# Fitting a minibinder to a helical surface of a LysR regulator

A surface rich in leucine, valine and methionine, interrupted by hydroxyls and charges, poses a chemical problem: a binder has to cover the greasy parts without stranding the polar ones. The target here is a LysR family transcriptional regulator from Micromonospora, possibly just one domain of it. Every structure and binding effect described below is computed, and none is measured.

Target sequence: MRLGLPPDGIDRHDESHYSDDCLVMTSQAEPVDIRGYQVNERELQAFVAVAEHGRMDMAARALGYSQPAVSYQIKCLEMTLGTKLFVRTSAGVTLTRSGALMLPSVQAVLTLMRGIKATTADLALAG

Starting binder sequence: SSRARKIERIQRKGLNIMQKFALALMQGVLKEKAEPDEEAEGGSGDGDDEEERELNLIAKVLESNAKQLERMERIDDEFKREVRSL

The 86-residue minibinder lays its first and third helices across the site. Each round mutates the working design, meaning the best binder so far, and is compared with it. Mutated positions always belong to the binder.

## Leu30Tyr

Leu30, in helix 1, rests against the target's Leu81, Thr83 and Met102. Predicted binding after Leu30Tyr is far worse than that of the working design. The variant has no reliable bound pose, so its contacts cannot be read. A rigid ring tipped with a hydroxyl is probably too long for this mostly nonpolar niche.

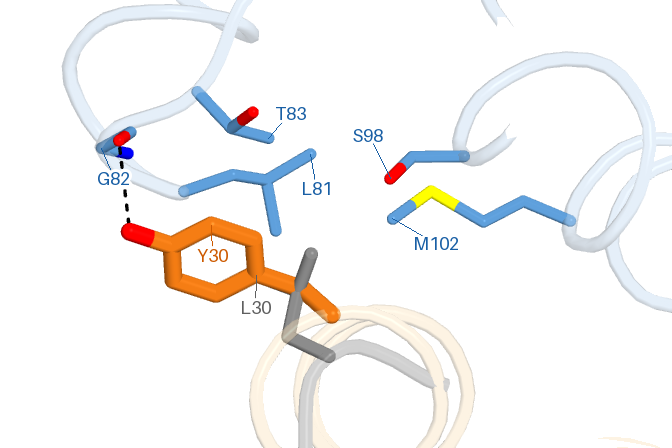
Leu30Tyr near the target's Leu81, Thr83 and Met102, with the old side chain gray, the new one orange and target residues blue. The close-ups each come from a single predicted structure, whose polar contacts are dashed; only those that persist from model to model count as bonds in the text.

## Gln11Tyr/Asn16Gln

In helix 1, Gln11 lies against the target's Thr120 and hydrogen-bonds to it, while Asn16 has no lasting target contact. After Gln11Tyr/Asn16Gln, the binder is expected to bind much more loosely. Again no trustworthy pose emerges. Replacing the hydrogen-bonding amide with a bulky ring is the natural suspect, though this pair cannot separate the two mutations.

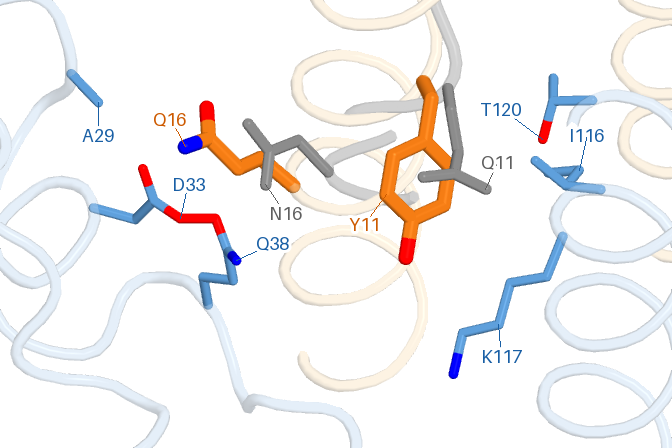
Gln11Tyr/Asn16Gln laid onto the earlier pose, with the target's Gln38, Lys117 and Thr120.

## Gln19Leu

Gln19, in helix 1, touches the target's Val39, Asn40 and Met113 and hydrogen-bonds to the backbone of Glu41. The prediction for Gln19Leu is enhanced binding, and it enters the working design. Leucine gives up the hydrogen bond and sits against Asn40, Glu41 and Met113. Nearby, binder Met26 gains the target's Val39 and Leu44, while binder Ala22 loses Leu44. Nonpolar packing here seems worth more than the amide's bond, which must compete with water.

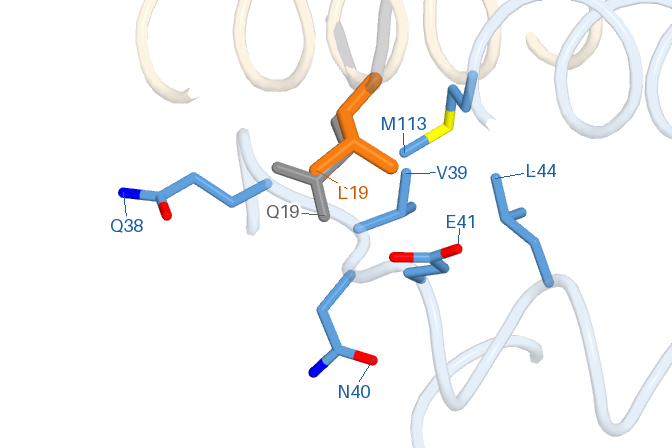
Gln19Leu beside the target's Val39, Asn40, Glu41 and Met113.

## Leu25Met

Leu25, in helix 1, leans on the target's Ser105. In the Leu25Met variant, the modelled hold on the target is stronger, so the mutation is kept. Methionine touches the same serine, and the contacts do not explain the gain. Its flexible, unbranched chain may simply settle more comfortably.

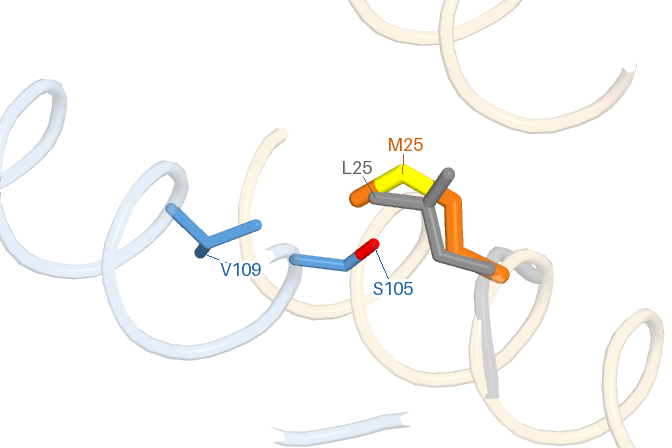
Leu25Met with the target's Ser105 and Val109.

## Ala22Val

Ala22, in helix 1, faces the target's Val109. The calculation places Ala22Val far below the working design, with no dependable pose. Valine adds two methyl groups close to the backbone, probably more than this close approach can accommodate.

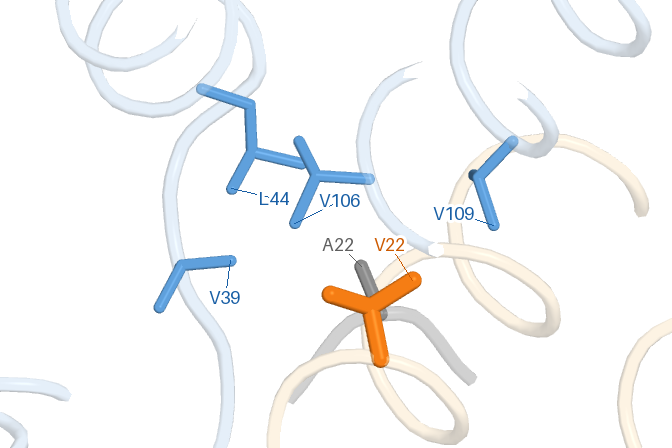
Ala22Val among the target's Val39, Leu44, Val106 and Val109.

## Met18His

Met18, in helix 1, covers the target's Leu112, Met113 and Ile116. Computed binding after Met18His is worse than the working design's. Histidine reaches the same residues, while binder Leu69 gains target Ala108 and binder Val83 loses target Thr120. The likely cost is burying polar ring nitrogens against side chains that offer no good hydrogen-bond partner.

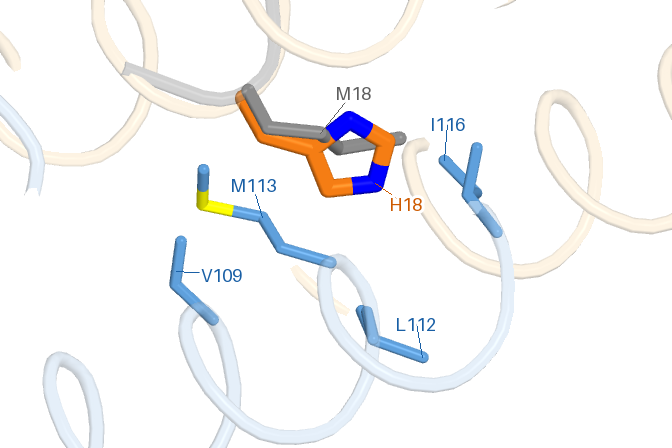
Met18His against the target's Leu112, Met113 and Ile116.

## Leu15Ala

Leu15, in helix 1, spans the target's Met113, Ile116 and Lys117. After Leu15Ala, the binder is predicted to bind more loosely. Alanine only grazes Met113. A new contact between binder Leu69 and target Leu112 apparently cannot make up for the lost hydrophobic coverage.

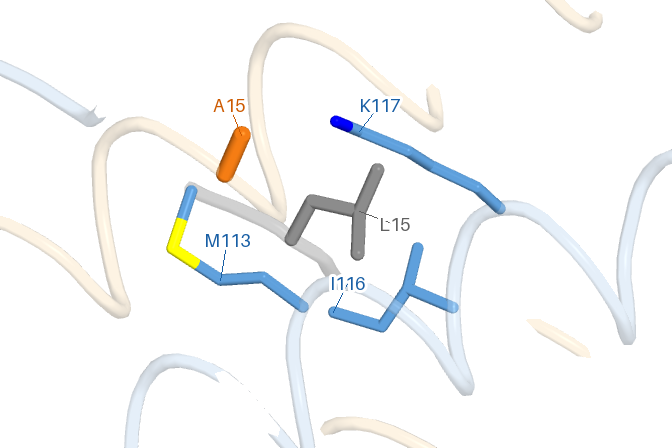
Leu15Ala with the target's Met113, Ile116 and Lys117.

## Gln11Leu

Gln11, the hydrogen-bond partner of target Thr120, now changes alone. The predicted effect of Gln11Leu is a large reduction in binding, and the model finds no convincing pose. Leucine is similar in size but cannot hydrogen-bond, which suggests that this polar link matters. The same substitution that helped at position 19 is costly here.

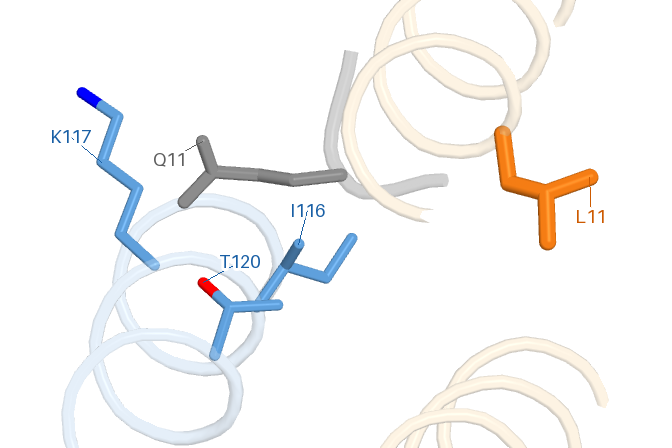
Gln11Leu laid onto the earlier pose, near the target's Ile116, Lys117 and Thr120.

## Asp76Glu

Asp76, in helix 3, just brushes the target's Leu112 and Ile116. In the Asp76Glu variant, the computed hold is essentially unchanged, and aspartate stays. Glutamate lies against Leu112, and binder Leu69 picks up target Ala108. The extra reach presumably buys little because it still brings a carboxylate to a greasy surface.

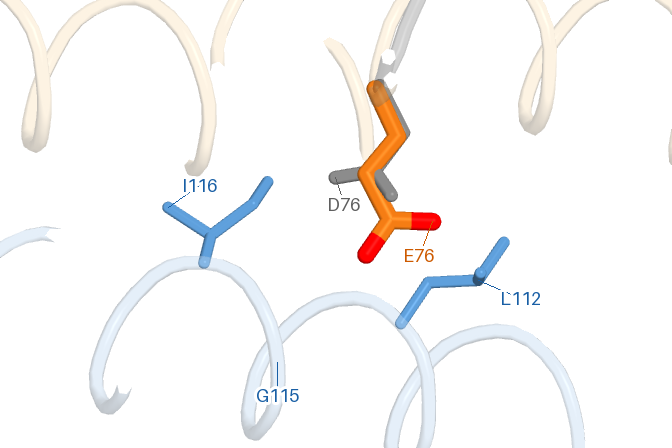
Asp76Glu near the target's Leu112, Gly115 and Ile116.

## Ile58Thr

Ile58, in helix 3, makes only glancing contact with the target's Leu101. Modelling puts Ile58Thr above the working design, and it is carried forward. Threonine hydrogen-bonds to the target's Arg97. The gain plausibly comes from trading an underused hydrophobic group for a hydroxyl with a partner.

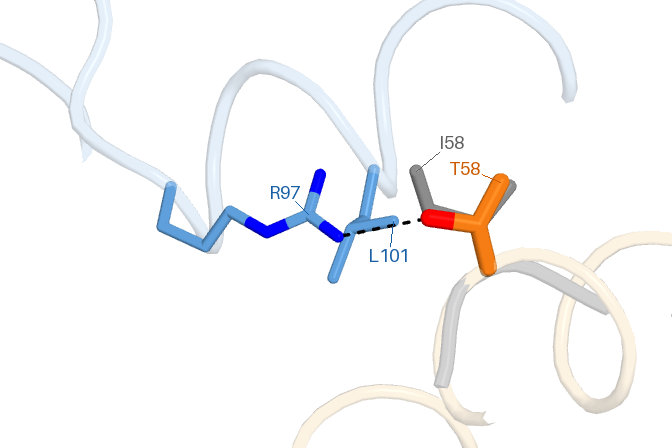
Ile58Thr with the target's Arg97 and Leu101, the old binder laid onto the new pose.

## Leu19Lys/Phe21Tyr

Leu19 sits against the target's Asn40, Glu41 and Met113, while Phe21, also in helix 1, makes no consistent target contact. Predicted binding after Leu19Lys/Phe21Tyr is much worse than the working design's. Lysine lies along Gln38, Val39 and Met113 without forming a salt bridge to Glu41, and Tyr21 stays off the target. Among other shifts, binder Met26 trades target Val39 for Leu77. A charge where leucine did well is the likelier cause, but the tyrosine may contribute.

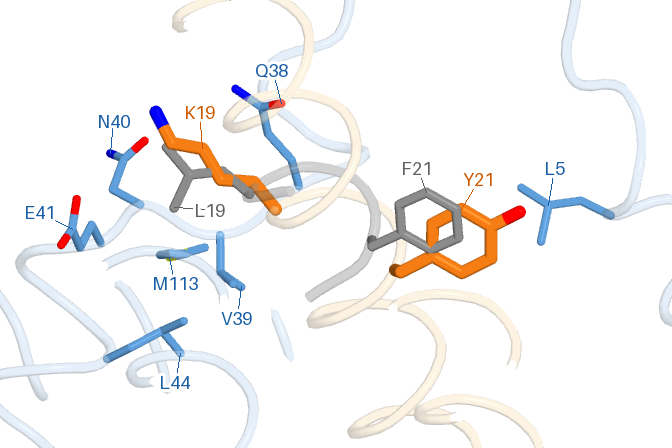
Leu19Lys/Phe21Tyr with the target's Gln38, Val39, Asn40, Glu41 and Met113.

## Ser64Val

Ser64, in helix 3, has no regular contact with the target. After Ser64Val, the binder is expected to bind more loosely. Valine makes none either, so the interface offers no explanation. Its β-branching may sit poorly in the helix.

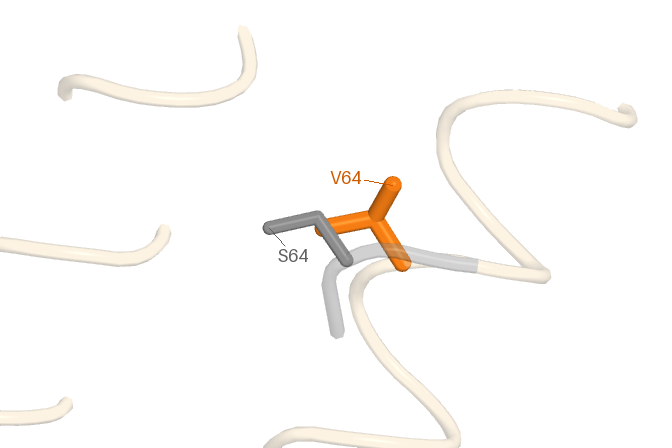
Ser64Val, with no target residue close enough to draw.

## Ile7Ser/Gln11Thr

Ile7, in helix 1, lies on the target's Thr120 and Leu123, beside Gln11 and its bond to Thr120. The prediction for Ile7Ser/Gln11Thr is reduced binding. Thr11 keeps the hydrogen bond, but Ser7 scarcely reaches either target residue. Binder Arg3 loses its bond to the backbone of target Leu123, while binder Val83 and Leu86 gain target Thr119 and Leu123, respectively. The retained bond may explain why a pose survives, and lost isoleucine packing may explain the decline, though neither mutation is tested alone.

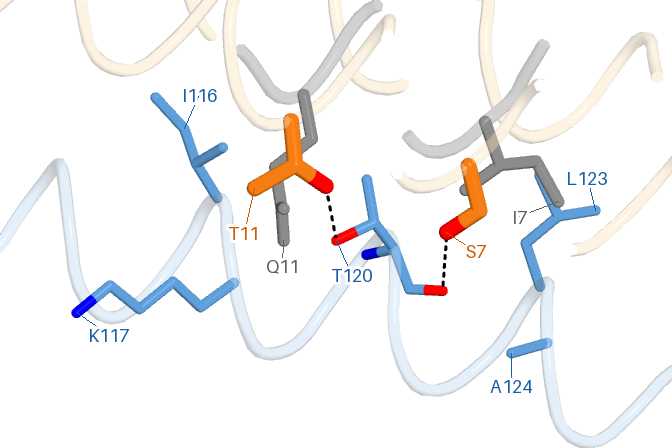
Ile7Ser/Gln11Thr near the target's Thr120 and Leu123.

## Gln68Ala

Gln68, in helix 3, does not steadily engage the target. In the Gln68Ala variant, the modelled hold is weaker. Alanine makes no steady contact either, and the contacts leave this loss unexplained.

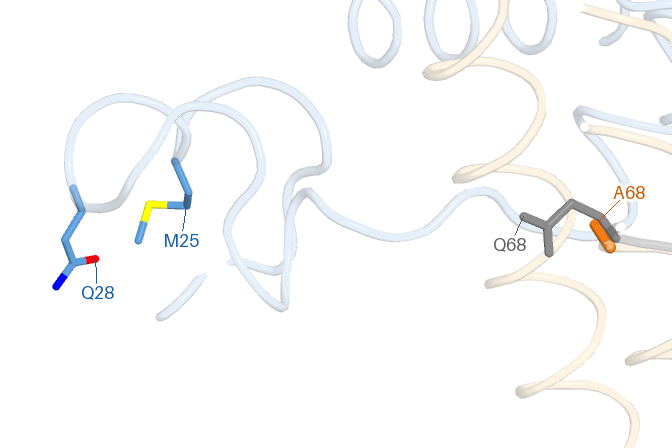
Gln68Ala with the target's Met25 and Gln28.

## Val29Ile/Val83Ile

Val29, in helix 1, meets the target's Leu101 and Met102, and Val83, in helix 3, meets its Thr120 and Leu123. The calculation ranks Val29Ile/Val83Ile below the working design. Both isoleucines keep those partners and Ile83 adds Thr119, but binder Phe79 loses the target's Ile116 and Thr120. Extra bulk at one or both positions may lift that ring away.

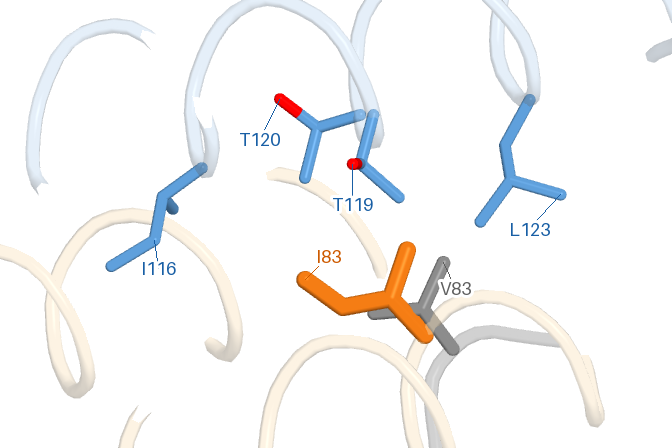
Val83Ile with the target's Ile116, Thr119, Thr120 and Leu123.

## Glu54Ile

Glu54, in helix 3, forms a salt bridge and a backbone hydrogen bond with the target's Arg97. Computed binding after Glu54Ile is far worse than the working design's. Isoleucine merely rests against the arginine, and binder Lys80 gains target Thr119. Losing the charge pair probably accounts for the drop.

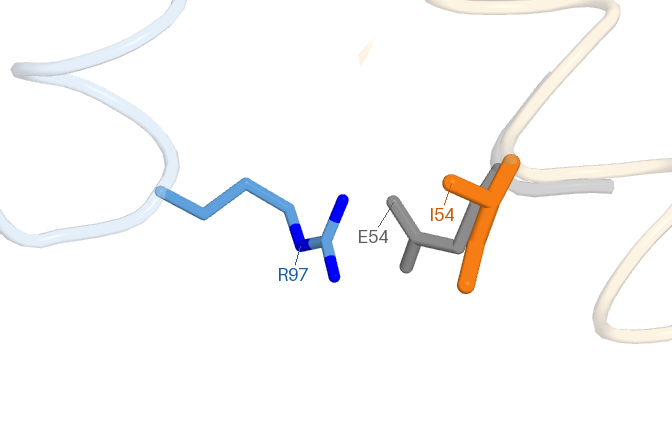
Glu54Ile beside the target's Arg97.

## Val29Arg

Val29, nestled against the target's Leu101 and Met102, now changes alone. After Val29Arg, the binder is predicted to bind much more loosely. Arginine keeps Leu101 and hydrogen-bonds to target Ser105 but loses Met102, and binder Val83 leaves target Thr120. One new bond seems poor payment for forcing a long, charged chain into a nonpolar spot.

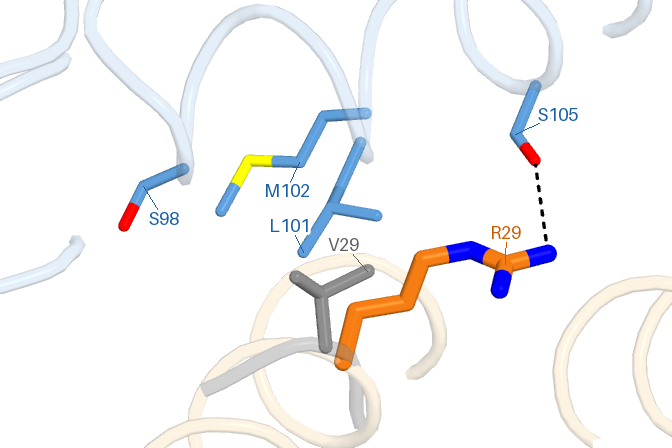
Val29Arg among the target's Ser98, Leu101, Met102 and Ser105.

## Asp76Phe/Arg84His

In helix 3, Asp76 now lies against the target's Leu112, and Arg84 only skims its Leu123. The prediction for Asp76Phe/Arg84His is enhanced binding, and both mutations are kept. Phenylalanine spreads over Leu112, Gly115 and Ile116, while His84 remains marginal. Binder Arg3 loses its bond to the target's Leu123 backbone, and binder Val83 loses target Thr120. A ring filling the space above the glycine is the likely benefit, consistent with glutamate's lack of effect, but the histidine's share is unknown.

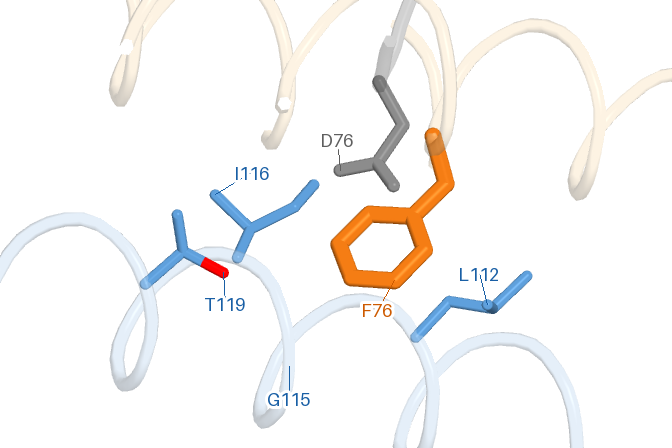
Asp76Phe over the target's Leu112, Gly115, Ile116 and Thr119.

## The resulting design

The best design overall carries Gln19Leu/Leu25Met/Ile58Thr/Asp76Phe/Arg84His. It is predicted to bind far better than the starting binder, and its interface is modelled with confidence.

Final binder sequence: SSRARKIERIQRKGLNIMLKFALAMMQGVLKEKAEPDEEAEGGSGDGDDEEERELNLTAKVLESNAKQLERMERIFDEFKREVHSL

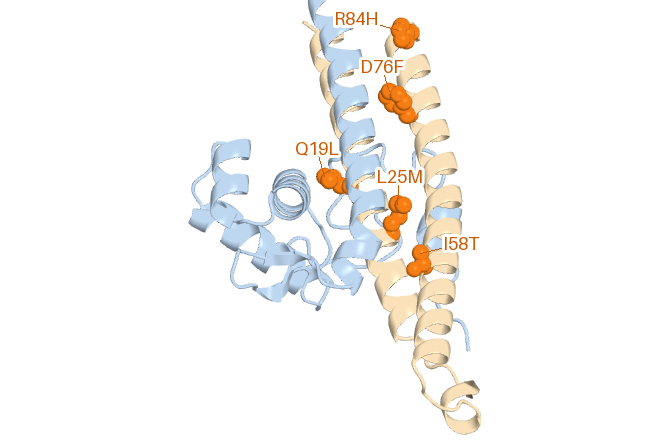
The final complex, with the target pale blue, the binder pale orange and side chains that differ from the start as orange spheres.

## What this target wants

The predictions favor a hydrophobic core with well-fitted side chains. Binder Leu15, Met18 and Leu19 cover the target's surface around Met113, and Met26, Val29 and Leu30 surround its Met102. Position 22 does better as alanine than valine, and position 25 as methionine than leucine. From helix 3, Met72, Phe79 and Val83 follow the target helix from Val109 to Leu123, with an aromatic ring at 76 probably adding to that coverage.

They also favor specific polar partners toward either end of the core: binder Gln11 for target Thr120, and an acid at 54 with a hydroxyl at 58 for target Arg97.

The changes to avoid, on these predictions, are extra bulk at 22 or 30, a shortened side chain at 15, polar or charged groups at 18, 29 and probably 19, and hydrocarbon replacements at 11 or 54. Even positions without steady target contact, such as 64 and 68, cannot be assumed free to change.